The target is a 2Fe-2S ferredoxin-type domain-containing protein from Myxococcales: MPEITFESSDGSQKKTVNAPEGGALADLCDDHAAPIPFSCRSASCATCHIEVIEGADALLPPEEEELDVLDAVCSKPPKYRLACCAKLRAGAGKVIVRAQNEY

The starting design is an 86-residue minibinder: SMYSKELMKALEEIVDIAKKEGMKVSTVIKNILREAKKYGVKSIDEVIEVLKEARKHSKHPKYFKVLIADLEHHPDSPKLQAILNN

Folding the sequences together gives this model.
Amino acid sequence: MPEITFESSDGSQKKTVNAPEGGALADLCDDHAAPIPFSCRSASCATCHIEVIEGADALLPPEEEELDVLDAVCSKPPKYRLACCAKLRAGAGKVIVRAQNEY
Amino acid sequence: SMYSKELMKALEEIVDIAKKEGMKVSTVIKNILREAKKYGVKSIDEVIEVLKEARKHSKHPKYFKVLIADLEHHPDSPKLQAILNN
């Protein structure tokens, strides 16, 4: 079942979404009220920084703007991503991501 | 003083440790707020200006850029405001 679980930073909240067609993580979060914080939505801050607990290969690879922010905070893909830049492949298996920041 | 050499050095050290330990950016921001408060900084806007000054002299200017950006996007956070007001 192609599903993605979004976890809050402290693990107290979780939202699992069935996403057989994949899609932008930001859209999935918005549509399902997932516990990932967003702000800029354009790789200009780290508010949406996530750890990929499982299924990192199901996310499309990061582009240069995302890599620049990750490098700035010593964060290495594919284990760490910016949720606002991440896209889930269609037909992906199980994915789990966890928010890193809480404001 | 808000721009004291002591505060600038403390902020650089906070970032040095954050990079070595892989700390969450929001945790680093909270630690920075706690440190800035000791020097009489009273608002998120003032912390942003302190961070901009620290960035000018830092070995980690890109890290400070991210801290500034995150803080600029959460100026009204009750959790962050509480750190400065308590």

The site has three parts. The target's C-terminal tail, Gln100 to Tyr103, meets the binder's second helix and the loop before it, along with Lys79 and Leu80 of the fifth helix. Target loops bearing Ser39, Cys45, Ala46 and Thr47 face binder residues Ala69, Asp70, His73 and His74, in and just after the fourth helix. Finally, a largely nonpolar target patch, made of Ala72, Val73 and Cys74, lies against the binder's Lys19, Val25, Lys62, Tyr63 and Val66.

All structures and outcomes here are computational predictions, and none has been confirmed by experiment. Each mutant is made from the running best and replaces it only if it ranks better.

## Lys62Trp

Lys62Trp, in the binder's fourth helix, ranks far worse than the starting design. Lysine rests against target Ala72, whereas tryptophan only grazes it, although binder His73 gains a contact with target Cys40. The flexible stem of lysine may fit beside this small alanine in a way that a broad, rigid ring cannot.

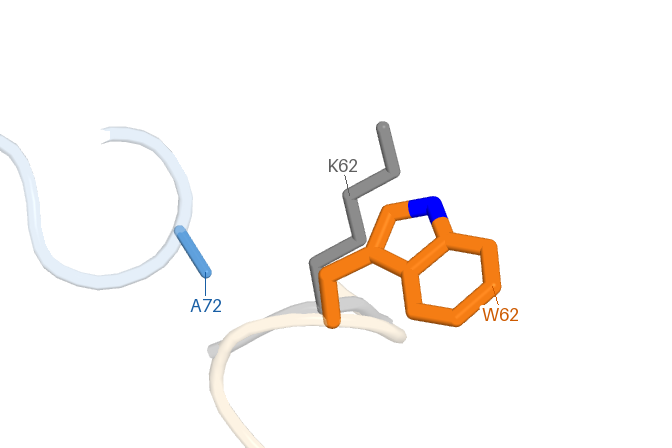
Lys62Trp beside target Ala72, with the old side chain in gray, the new one in orange and the target in blue. Throughout, dashed lines are the polar contacts of just the one model drawn; a bond that most other predictions lack is treated as absent in the text.

## Ser26Asn

Ser26Asn, in the second helix, is strongly disfavored by the calculation. Serine nestles against target Asn101 and Tyr103, hydrogen bonding to Asn101 and to the backbone of Glu102. The mutant cannot be placed reliably on the target, so its contacts are unknown. Asparagine is also a good hydrogen bonding residue, which suggests that size and geometry matter here as well as polarity.

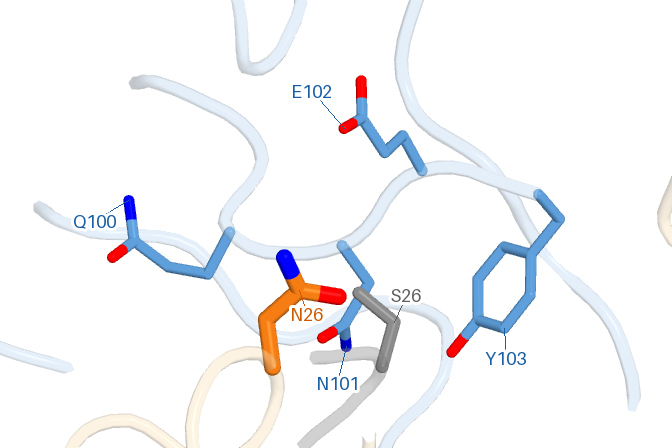
Ser26Asn with target Gln100, Asn101, Glu102 and Tyr103.

## Ala10Pro

The first-helix mutation Ala10Pro ranks better. Neither residue makes a consistent contact with the target, so the contacts do not explain the gain. Proline restricts the backbone and often disturbs a helix, and any benefit is presumably indirect. This mutant becomes the running best.

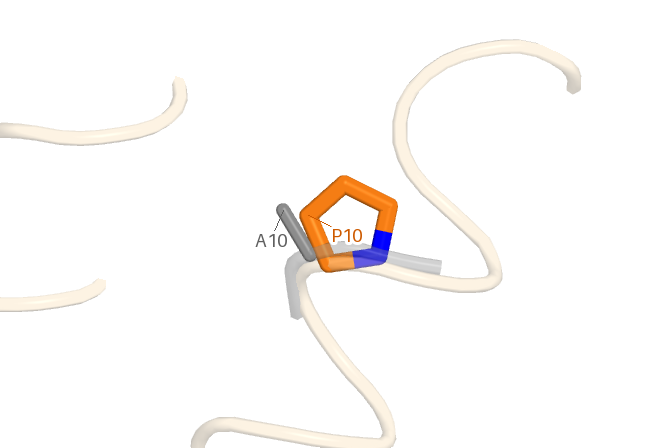
Ala10Pro, with no target residue near enough to be drawn.

## Lys30Arg and Leu80Ser

Combining Lys30Arg in the second helix with Leu80Ser in the fifth gives a mutant that ranks far worse. Arginine keeps lysine's hydrogen bond to the backbone of target Glu102 and adds a salt bridge to that residue. Serine, however, gives up leucine's contact with target Tyr103, and binder Ile29 loses the same tyrosine. The binder's Lys62 also parts from target Ala72, and its Asp70 changes hydrogen bonding partners.

Lost nonpolar cover around Tyr103 plausibly outweighs the new salt bridge, but the effects of the two mutations cannot be separated.

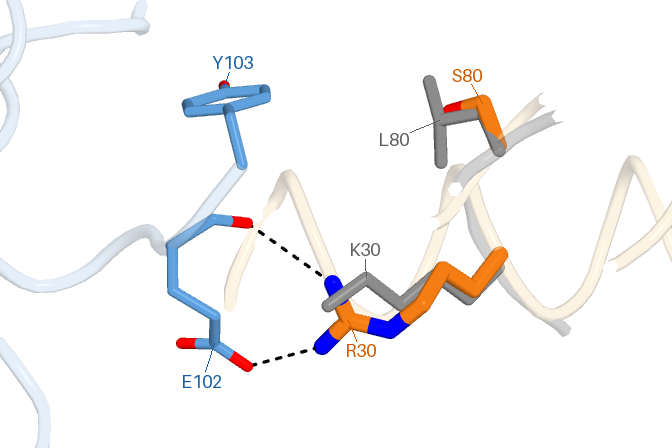
Lys30Arg and Leu80Ser with target Glu102 and Tyr103.

## Ala69Lys

The calculation disfavors Ala69Lys, in the fourth helix. Both side chains lie against target Cys45, and binder His73 gains a contact with target Cys40, so no lost contact accounts for the result. One possibility is that a long, charged side chain is costly to accommodate where a methyl group already reaches the target.

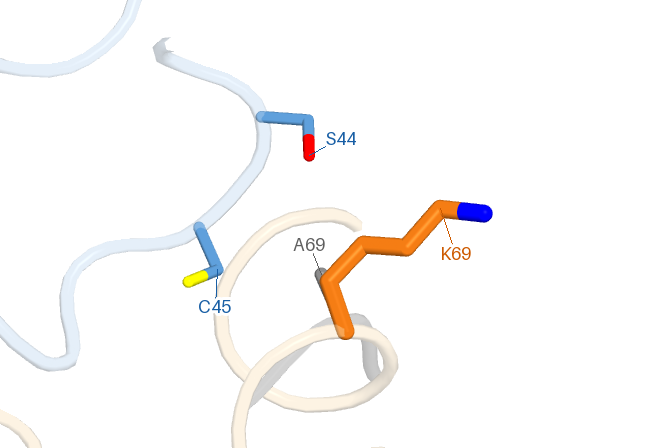
Ala69Lys with target Ser44 and Cys45.

## Lys62Tyr and Ala69Met

With Lys62Tyr and Ala69Met together in the fourth helix, the design ranks far worse. The original residues touch target Ala72 and Cys45, respectively, but the mutant yields no dependable model of the complex. Added bulk at either position would be consistent with the earlier single mutants, though neither mutation can be singled out.

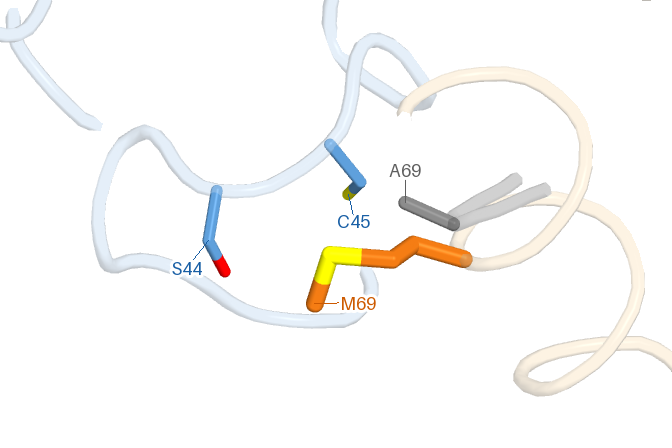
Ala69Met with target Ser44 and Cys45.

## Ser26Tyr

Ser26Tyr puts an aromatic ring in the second helix and ranks far worse. Tyrosine lies along target Asn101, Glu102 and Tyr103 and retains the backbone hydrogen bond to Asn101, but serine's side-chain hydrogen bonds disappear. Nearby, binder Val25 and Lys30 lose their own hydrogen bonds to the tail.

The ring appears to disrupt a closely fitted network. New contacts from binder His74 to target Thr47 and from binder Lys79 to the Glu102 backbone do not compensate.

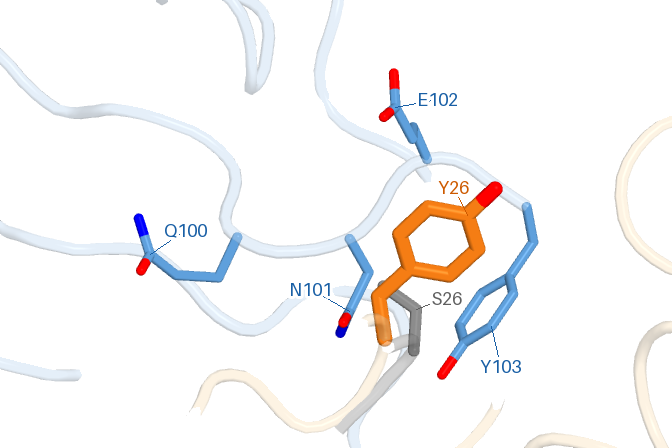
Ser26Tyr with target residues Gln100 through Tyr103.

## Ser26Gln and Val66Ser

The pair Ser26Gln and Val66Ser, in the second and fourth helices, is heavily disfavored, and the prediction settles on no trustworthy arrangement of the two proteins. Glutamine lengthens the side chain that bonded to the target's tail, while serine removes the nonpolar branch that met target Val73. Either change, or both, could be responsible.

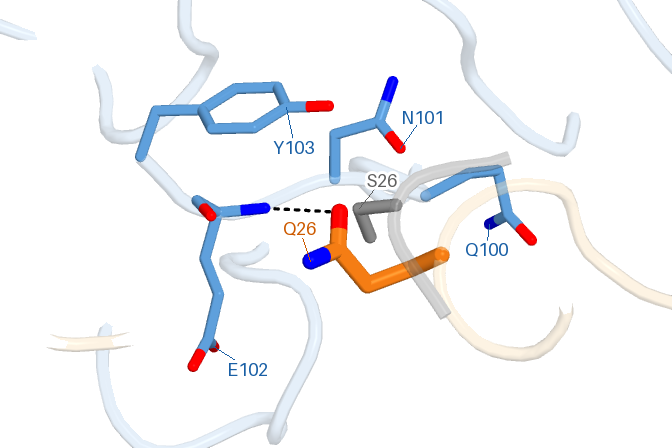
Ser26Gln beside target Gln100, Asn101, Glu102 and Tyr103.

## Val25Ile and His74Phe

Val25Ile in the second helix, together with His74Phe in the loop after the fourth, ranks far worse. Isoleucine preserves valine's contact with target Val73 and its backbone hydrogen bond to Asn101. Phenylalanine touches target Ser39, Thr47 and Tyr103, but cannot reproduce histidine's hydrogen bond to Thr47.

Binder Asp70 no longer rests against Tyr103, although it gains a hydrogen bond to Thr47, as binder Lys24 does to target Ser9. Removing a polar ring from this polar neighborhood is a plausible cause, but the larger isoleucine may also contribute.

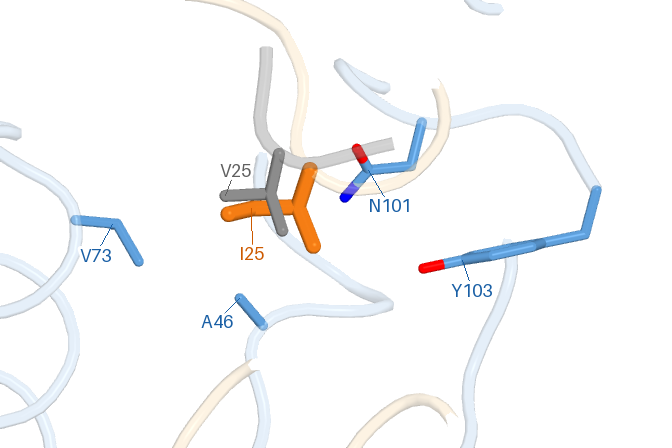
Val25Ile with target Ala46, Val73, Asn101 and Tyr103.

## Lys24Ser

Lys24Ser, in the loop leading into the second helix, is favored by the calculation. In the running best, lysine only brushes target Ser9, Gln100 and Asn101. Serine sits against Gln100 and hydrogen bonds to its backbone. A short polar residue probably suits this close approach to the tail better than a long, mobile one. The running best now carries Ala10Pro and Lys24Ser.

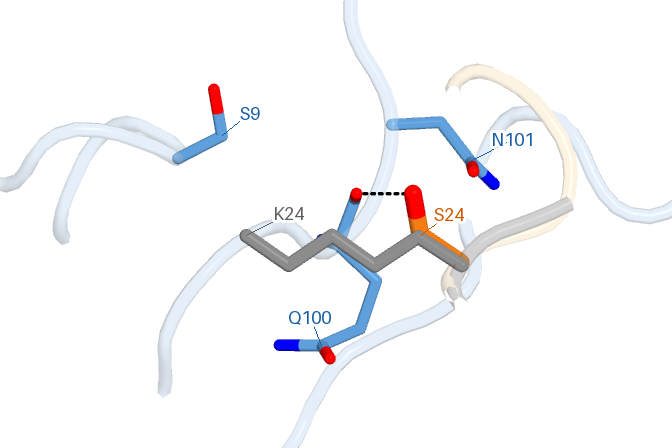
Lys24Ser with target Ser9, Gln100 and Asn101.

## Ser26Ile

Ser26Ile, a branched, nonpolar replacement in the second helix, ranks far worse. Isoleucine still touches target Asn101 and Tyr103 and keeps its backbone hydrogen bond, but it has no hydroxyl to offer the tail. Binder Ser24 and Val25 lose their hydrogen bonds to Gln100 and Asn101, and binder Ile29 loses Tyr103, despite gains elsewhere at target Ala46 and Thr47. As with tyrosine, a larger residue seems to unsettle its neighbors too.

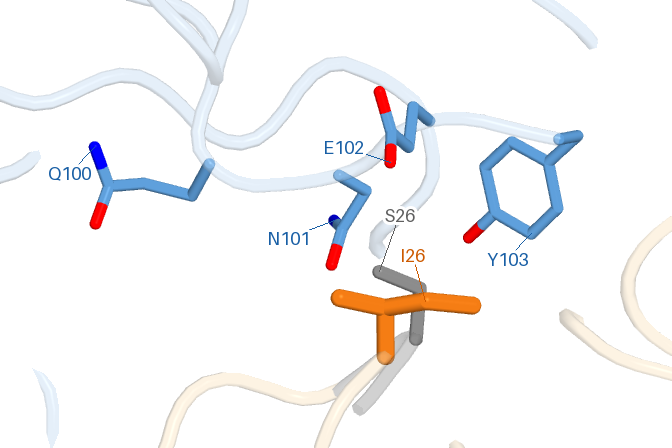
Ser26Ile beside target residues Gln100 through Tyr103.

## Lys19Gly and Val50Ala

A mutant with Lys19Gly in the first helix and Val50Ala in the third ranks better. Lysine lay against target Cys74, which glycine hardly reaches, and binder Tyr63 now makes contact with that cysteine. Position 50 has no persistent contact with the target before or after.

Removing the lysine may give Tyr63 room to settle, or the alanine may adjust how the binder's helices fit together. Neither can be credited alone, and both join the running best.

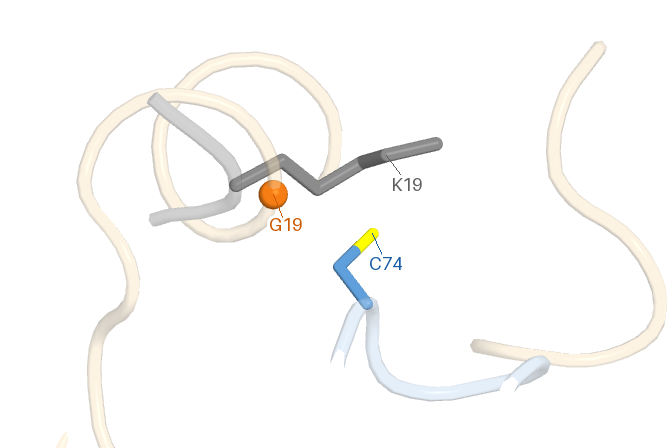
Lys19Gly with target Cys74.

## Tyr63Glu

The calculation strongly disfavors Tyr63Glu, in the fourth helix. Tyrosine covers target Val73 and Cys74, while glutamate makes only glancing contact with Ala72 and Cys74. A salt bridge appears between binder Lys62 and target Asp71 but does not rescue the mutant. The likely problem is the exchange of an aromatic surface for a charge beside a nonpolar patch.

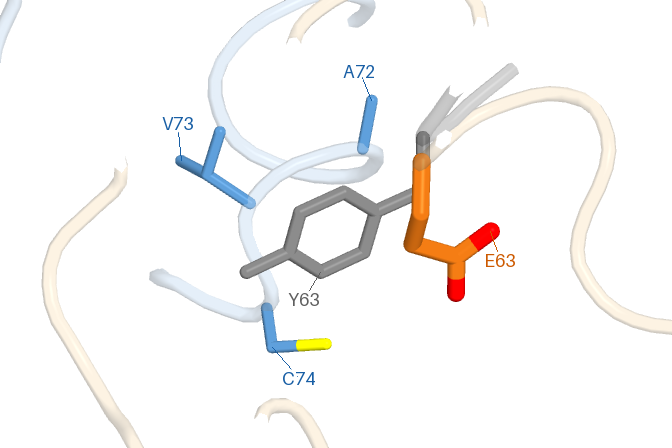
Tyr63Glu with target Ala72, Val73 and Cys74.

## Tyr63Gly

Tyr63Gly removes the same side chain altogether and ranks worse. The contacts with target Val73 and Cys74 give way to a faint touch on Ala72, and glycine may also loosen the helix. The penalty is smaller than for glutamate, which suggests that losing the ring has one cost and introducing a negative charge has another.

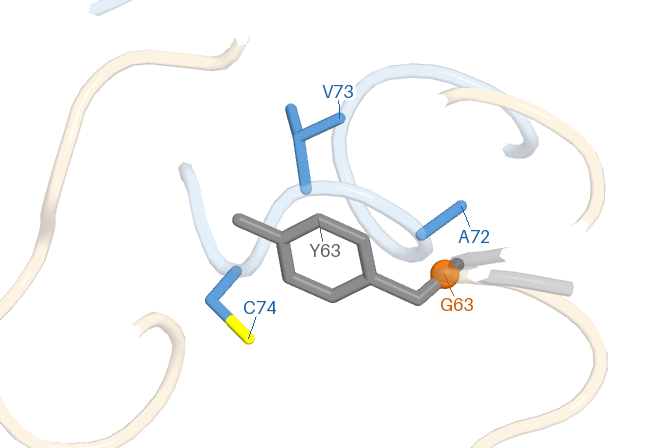
Tyr63Gly beside target Ala72, Val73 and Cys74.

## Lys79Phe

In the fifth helix, Lys79Phe is disfavored. Lysine forms a salt bridge with target Glu102, whereas phenylalanine leans on Tyr103. Several binder residues already surround that tyrosine, so further contact with it is probably worth less than a charged partner for the glutamate.

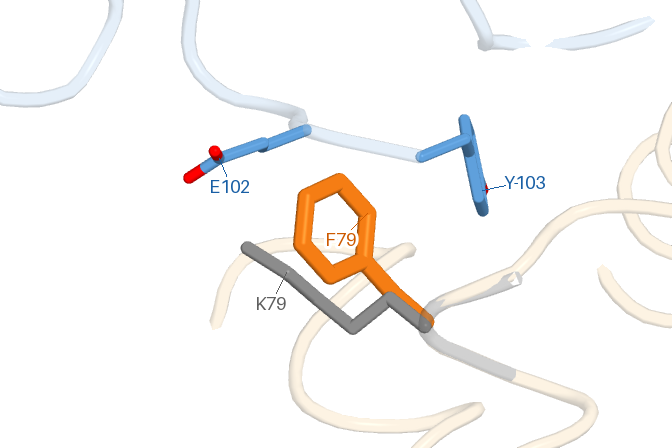
Lys79Phe with target Glu102 and Tyr103.

## Tyr63Ile and Ala69Trp

Tyr63Ile and Ala69Trp, both in the fourth helix, together rank far worse. Isoleucine only skims target Ala72 and Cys74, giving up tyrosine's hold on Val73 and Cys74. Tryptophan keeps alanine's contact with target Cys45 and extends to Ser39 and Cys40.

Meanwhile, binder Ile29, Val66 and Asp70 lose their packing against target Tyr103, Val73 and Ala46, respectively. The large ring may prop the surfaces apart, although the loss of Tyr63 could itself account for much of the decline.

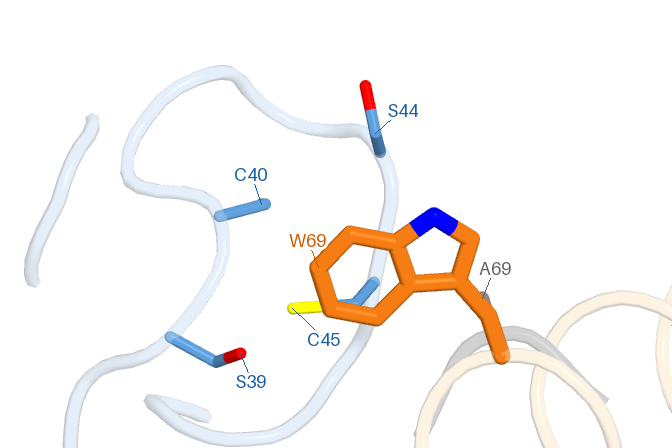
Ala69Trp with target Ser39, Cys40, Ser44 and Cys45.

## Ile29Phe and Lys79Leu

Pairing Ile29Phe in the second helix with Lys79Leu in the fifth is strongly disfavored. Phenylalanine meets target Tyr103 as isoleucine did, and leucine touches Glu102 but cannot form lysine's salt bridge. Binder Val25 loses target Val73, binder Ser26 loses Tyr103, and binder Lys30 loses its hydrogen bond to Glu102.

The fourth helix gains contacts with target Ser39, Cys45 and Ala72. This pattern suggests a shift at the expense of the second helix, though each mutation's share is unknown.

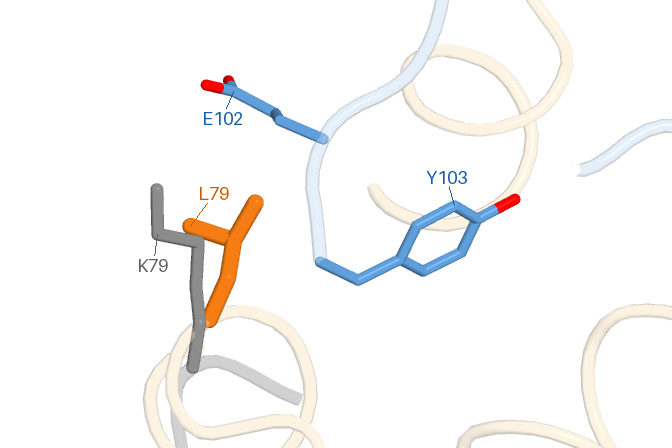
Lys79Leu with target Glu102 and Tyr103.

## What the target wants

The best design overall carries Ala10Pro, Lys19Gly, Lys24Ser and Val50Ala. It ranks far better than the start, and its interface is predicted with confidence.

Its sequence is: SMYSKELMKPLEEIVDIAGKEGMSVSTVIKNILREAKKYGVKSIDEVIEALKEARKHSKHPKYFKVLIADLEHHPDSPKLQAILNN

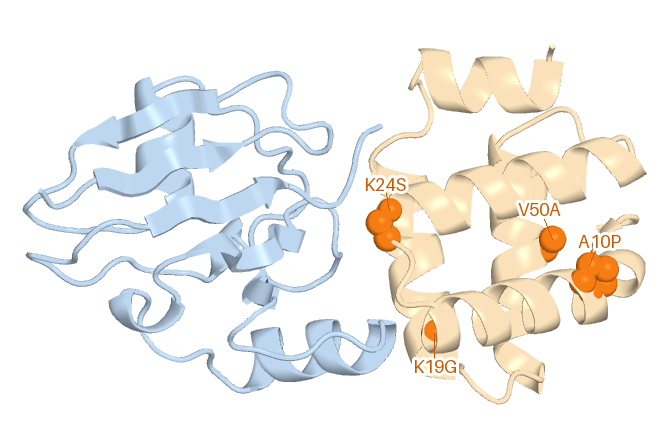
The final complex, with the target in pale blue, the binder in pale orange and the side chains that differ from the start as orange spheres.

The predictions favor a binder that follows the target's tail closely, with small hydrogen bonding side chains at positions 24 and 26. Serine suits both, and every larger residue tried at 26, polar or not, belongs to a mutant that ranks far worse. They also favor keeping a positive charge at binder position 79 for target Glu102. In the best design, binder Lys30 bonds to that glutamate's backbone, and the aliphatic Ile29 and Leu80 rest against target Tyr103, although these positions are tested only in paired mutations.

At the target's nonpolar patch, the preferred arrangement is the binder's aromatic Tyr63 over Val73 and Cys74, supported by its Val25, Val66 and Lys62. Opposite the target's loops, it is a small alanine at binder position 69, with Asp70 and His74 supplying hydrogen bonds and His73 lying against Ser39, Cys40 and Cys45.

The changes to avoid in the binder are added bulk at 26, 62 or 69, loss of the ring at 63, and loss of the charge at 79. On this target, the calculation repeatedly disfavors new contacts that come at the cost of existing hydrogen bonds and close packing.